User: What surface does this binder cover on its target, the insertion element IS150 protein InsJ-like helix-turn-helix domain-containing protein?

Target sequence: MAIINEITMDIVKNAEDGESINSLASKIGFAYSAVYRWISELERYGVISLIRKGNKNVIKINKNLIYKKFKELNDAVSVIEKDNIFWNLVKTLKLRMRFAKGTAATIWTKGSFITGDFYDRIYFLEVEKKDIGNLKKALKKEGIAYTEGELSNKRPLAWVIEKENLKIEKKEGLPIMPLEELVEWCNGLYLENILEQLNLLYNLGLDVRYSEVSTNV

Starting binder: SSESLLDQEPSPEIKAYARKVVKEIIADLLKNNPKFRKLSKEQKEEYMMFKMHGKVVEKAKKEFGIKDSIEIAQLRYAVLIQINKVFKE

Folding the sequences together gives this model.
Amino acid sequence: MAIINEITMDIVKNAEDGESINSLASKIGFAYSAVYRWISELERYGVISLIRKGNKNVIKINKNLIYKKFKELNDAVSVIEKDNIFWNLVKTLKLRMRFAKGTAATIWTKGSFITGDFYDRIYFLEVEKKDIGNLKKALKKEGIAYTEGELSNKRPLAWVIEKENLKIEKKEGLPIMPLEELVEWCNGLYLENILEQLNLLYNLGLDVRYSEVSTNV
Amino acid sequence: SSESLLDQEPSPEIKAYARKVVKEIIADLLKNNPKFRKLSKEQKEEYMMFKMHGKVVEKAKKEFGIKDSIEIAQLRYAVLIQINKVFKE
């Protein structure tokens, strides 16, 4: 078995100096014998040392080159996991909300045009006043950052906009602004590159004079 | 829990690059684009965010020789910050 796998990634992510193998196995949800086996392999690569302390072994973390690569990989995977938590949360909440703006444009174009905010994992949600408090509570419970106008470096970042009388469609299980409203919004902002993609995908019959090749990618 | 390397604050140099290029492109749009001039302040911010962000990033990359993938990620975020700041008064 390859040294880079689900168990070894969890071991390196969660192990603490002085921790017992049993404590770590319980924490990451794998059988003791499996964790012990993979710690032995990590020890061969110098990532972990097992130190005898009386009648038990405790973990020592060695922050060598291989340890650092495991950390980098775990960071990259955590990006995907956090975003999946966000998408699943929005799919399952029974709130009067919808994806809007660049997020709606990216979803409706099926990623053929990706706005810079979407690429940077900033996601726009319009929500009715009665549900904005419940949305904020749900996001906070899952450790998802949100803003109503002030940017931060936390990602994913839910940009929450109060808007009443929402018309809500569904696309791929996601609550989203109607395509018609997205087109109107794009027209008002002269977002011709997005309009061109929407026109091609959905056969909208829009005036081709708005067509412009985007270099935004 | 420790923060991702991707969540790190942009360097002062990257922030300065973003600020300069955002202002240059806004000035060019105000001079040469009648449609942009007609937009409200909030609409100008949205135009910059949803249409111009990639062009700003590419111009900054070329002008300042930014090639490192971590610095490019910081630049993308710094450009959004500067777009937001320019229209926030």

Expert: Its third helix lies across the target's hydrophobic F124, W159, W185 and L189, with K101 and E192 nearby. Its fourth helix meets Y119, D120 and the loop from L151 to R155, which its N-terminal loop also reaches. All structures and binding outcomes here come from computation, not measurement.

User: What does L to F at position 5 of the binder do?

Expert: Predicted binding stays about level. In the N-terminal loop, leucine grazes the target's D75, while phenylalanine rests against E72 and D75. These acidic neighbors probably offer a ring little. The parent sequence, meaning the best so far, stays unchanged.

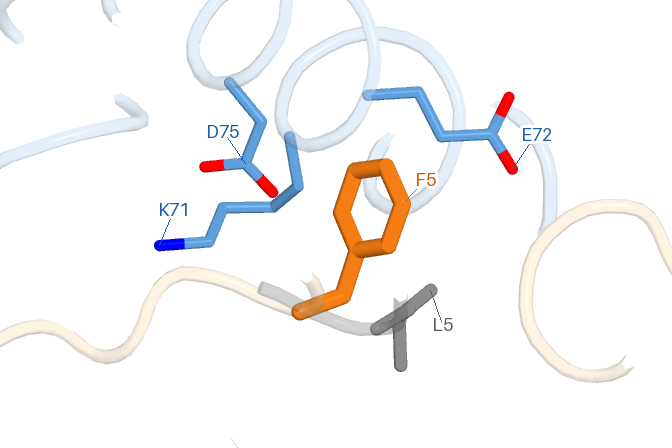
L to F at position 5 near K71, E72 and D75, with the old side chain gray, the new one orange and target residues blue. Only one of the repeated predictions is pictured each time, with dashes for its possible hydrogen bonds; the discussion ignores those that don't recur across predictions.

User: And K to Q at position 35?

Expert: The mutation is computed to be neutral, so it is left behind. Glutamine keeps this second-helix position against the target's Y190 but loses lysine's salt bridge to E192, suggesting that this pairing is dispensable.

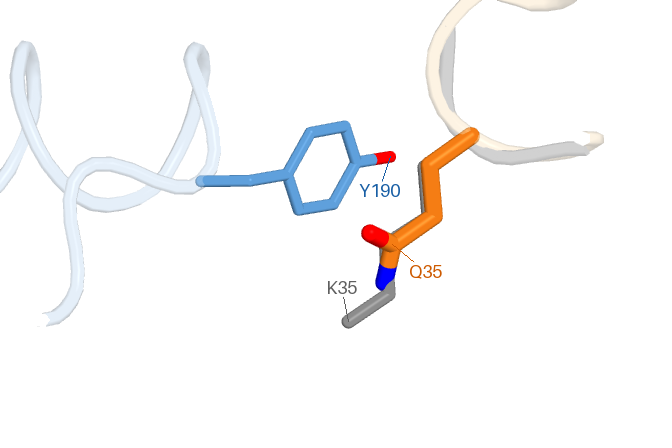
K to Q at position 35 beside Y190, with the old binder laid onto the new pose.

User: What about K to F at position 51?

Expert: This variant is predicted to bind better and becomes the parent sequence. On the third helix, lysine touches the target's L191, hydrogen bonds to the Y190 backbone and pairs with E192. Phenylalanine trades those polar links for a place among F113, L191 and N193, and the binder's Y47 also meets L191. Covering nonpolar surface likely outweighs the lost bonds.

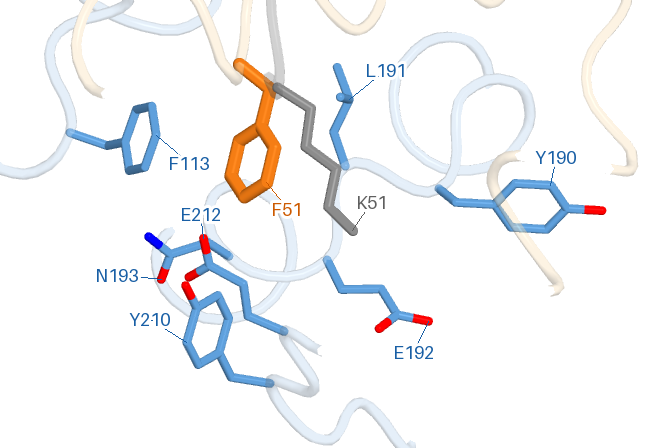
K to F at position 51, with F113, Y190, L191, E192 and N193.

User: How does K to L at position 88 fare?

Expert: It is expected to make little difference and is not kept. Near the end of the fourth helix, neither side chain makes lasting contact with the target.

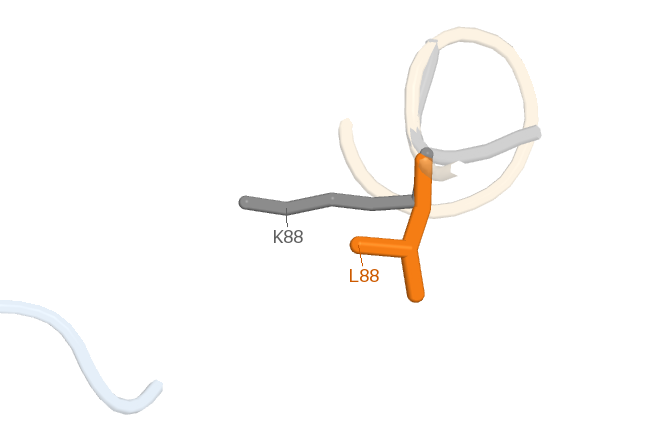
K to L at position 88, with no target residue close enough to draw.

User: What happens with R to K at position 76?

Expert: The mutation is predicted to improve binding and is carried forward. Both positively charged side chains lie against the target's Y119 and D120, so this fourth-helix position's own contacts do not explain the gain. Elsewhere, the binder's F50 gains a backbone hydrogen bond with G116, and its L80 meets L151. The slimmer lysine may let the helices settle differently.

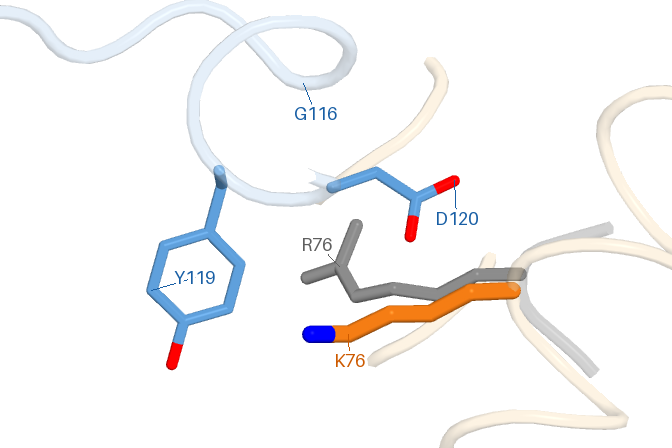
R to K at position 76, with G116, Y119 and D120.

User: And L to P at position 6?

Expert: It is expected to hurt, so leucine stays. Leucine brushes the target's D75 and V79, whereas proline only skims N153, and the neighboring binder residue L5 loses its backbone hydrogen bond to D75. Proline's restricted backbone may redirect the loop.

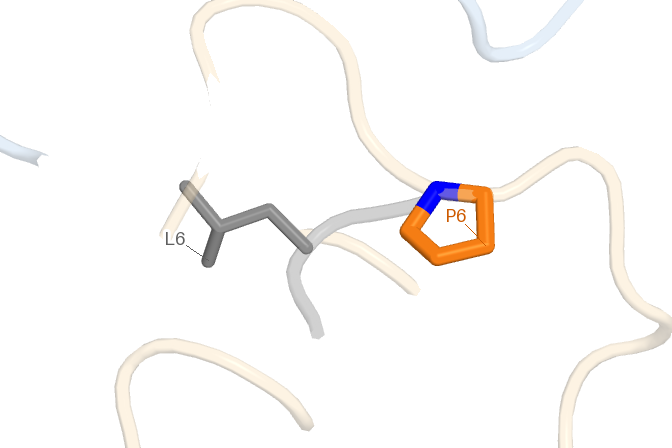
L to P at position 6, with the old binder laid onto the new pose and no target residue close enough to draw.

User: What does K to A at position 59 do?

Expert: The variant is predicted to bind worse and is dropped. This third-helix lysine only grazes the target's N216, and alanine makes no stable contact. That small loss hardly explains the result, but the binder also shifts, and its F50 loses both D117 and the backbone bond with G116.

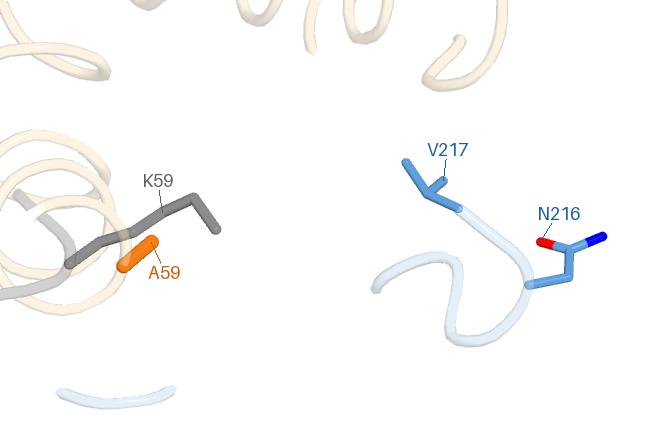
K to A at position 59 near N216 and V217.

User: How about E to V at position 46?

Expert: This is computed to be strongly unfavorable, and glutamate stays. From the third helix, it forms a salt bridge with the target's K101 and leans on L189. Valine keeps only L189. The binder moves, with its F50 leaving G102 and its F51 leaving N193, so glutamate may help position the helix.

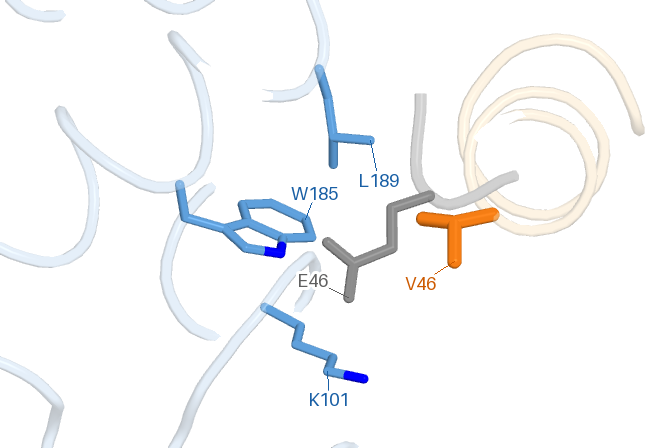
E to V at position 46, with K101, W185 and L189.

User: And E to D at position 46?

Expert: It is predicted to impair binding severely and is discarded. Aspartate retains the K101 bridge and L189 contact and adds W185, but the binder's H53 and K76 lose the target's D120. Charge alone seems insufficient: glutamate's extra carbon may provide the spacing that suits the rest of the interface.

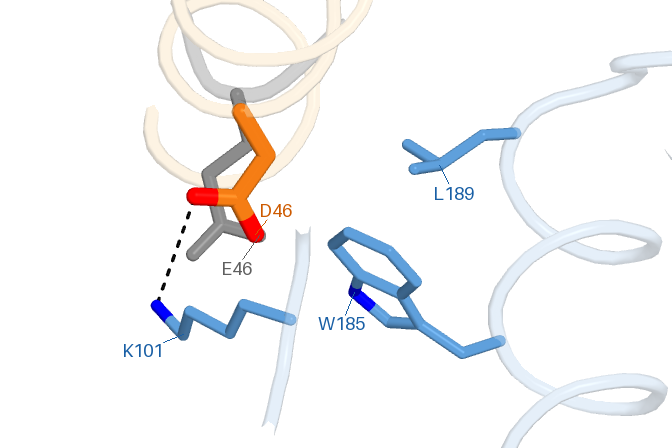
E to D at position 46, with K101, W185 and L189.

User: What comes of L to T at position 80?

Expert: The mutation is expected to hurt, so the parent sequence stands. Like leucine, threonine touches the target's L151 from the fourth helix, and it adds a hydrogen bond to D120. However, the binder's H53 and K76 lose D120, and its Y77 loses L151. A larger nonpolar side chain probably fills this space better.

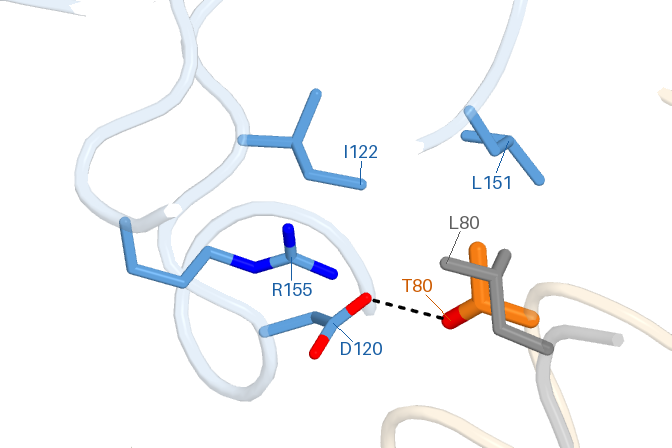
L to T at position 80, with D120, I122, L151 and R155.

User: What about D to E at position 7?

Expert: This is computed to be favorable and joins the parent sequence. Aspartate in the N-terminal loop already makes a backbone hydrogen bond to the target's N153 and touches K154. Glutamate keeps both, lies against N153, and adds a salt bridge to K154 and a hydrogen bond to the R155 backbone. Longer reach likely lets the acid engage this positively charged loop.

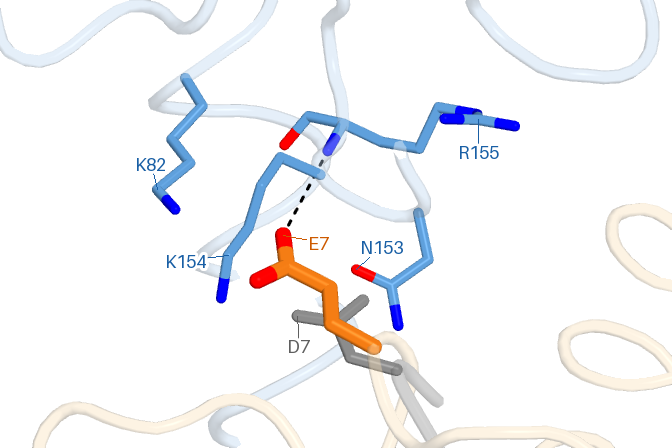
D to E at position 7, with K82, N153, K154 and R155.

User: How does Y to F at position 77 turn out?

Expert: The variant is predicted to bind worse and is set aside. Both rings lie on the target's L151, S152 and N153, so these fourth-helix contacts leave the result unexplained. Elsewhere, the binder's F51 loses F113. Tyrosine hydrogen bonds to the N153 backbone in some of the models, hinting that its hydroxyl matters.

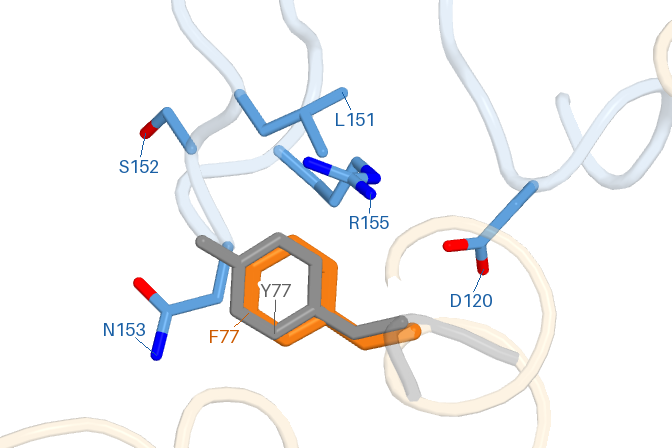
Y to F at position 77, with L151, S152, N153 and R155.

User: And K to Y at position 55?

Expert: Binding is expected to be much the same, and lysine remains. Either side chain reaches from the third helix to the target's terminal V217, so the ring finds no new partner.

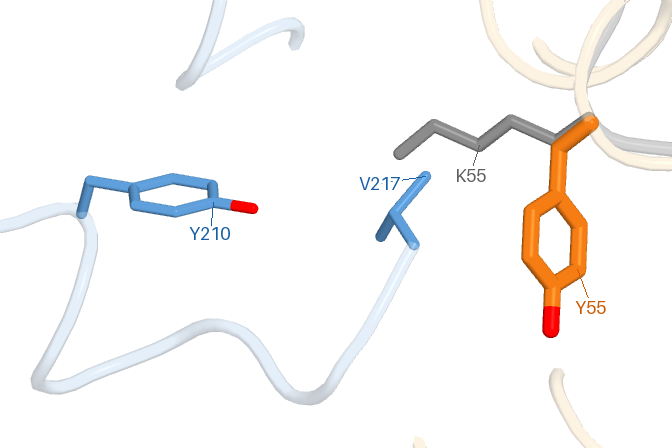
K to Y at position 55 near Y210 and V217.

User: What does Y to L at position 77 do?

Expert: It is predicted to impair binding, so tyrosine stays. Leucine keeps the target's N153 but loses L151 and S152, and the binder's E3 and E7 lose their salt bridges to K154. Given the phenylalanine result, this loop seems to prefer a ring and a hydroxyl together.

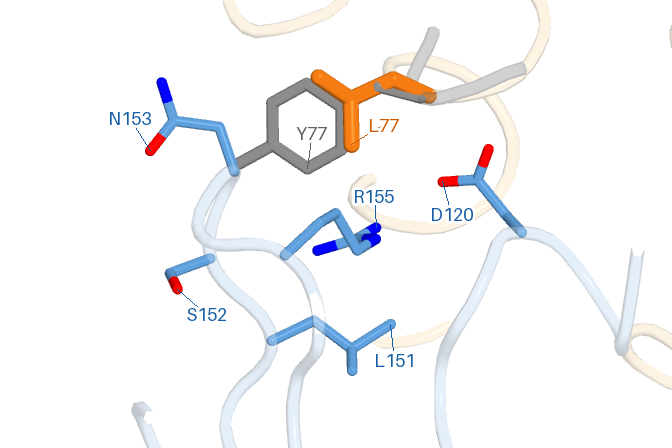
Y to L at position 77, with L151, S152, N153 and R155.

User: What about F to K at position 51?

Expert: The reversal is computed to be unfavorable and is not kept. Lysine regains its bonds to the target's Y190 backbone and E192 but gives up F113 and N193. The binder shifts, and its Y47 leaves L191. This again suggests that nonpolar coverage matters more here than charge pairing.

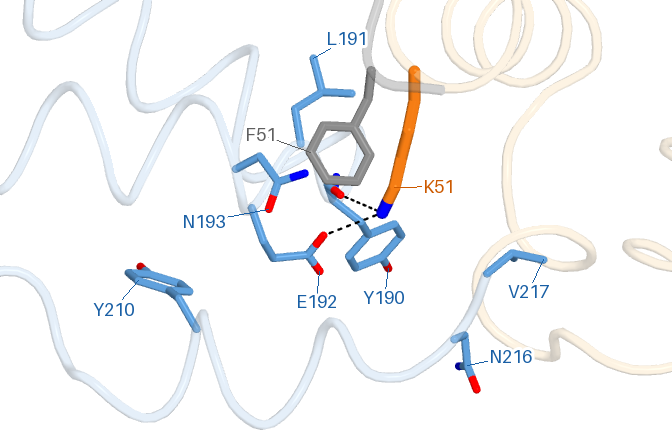
F to K at position 51, with Y190, L191, E192 and N193.

User: Which design comes out best, and what does this target want?

Expert: The best combines D to E at position 7, K to F at position 51 and R to K at position 76. It is predicted to bind far better than the start, with a confidently modelled interface.

Final binder: SSESLLEQEPSPEIKAYARKVVKEIIADLLKNNPKFRKLSKEQKEEYMMFFMHGKVVEKAKKEFGIKDSIEIAQLKYAVLIQINKVFKE

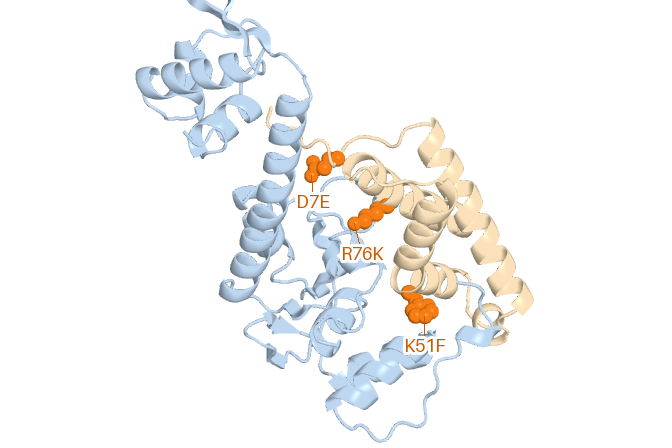
The final complex, with the target pale blue, the binder pale orange and the side chains that differ from the start as orange spheres.

The predictions favor a third helix with glutamate at 46 facing the target's K101 and phenylalanine at 51 against F113 and L191. The binder's M49 and F50 cover the patch around F124, though neither is varied here. On the fourth helix, they favor lysine at 76 beside the target's Y119 and D120, tyrosine at 77 along L151 to N153, and leucine at 80 against L151. In the N-terminal loop, they favor glutamate at 7, reaching the target's K154.

Binder positions 5, 35, 55 and 88 tolerate the mutations tried. The predictions argue against valine or aspartate at 46, lysine at 51, phenylalanine or leucine at 77, threonine at 80, proline at 6 and alanine at 59. Side-chain length and fit appear to matter as much as matching charges.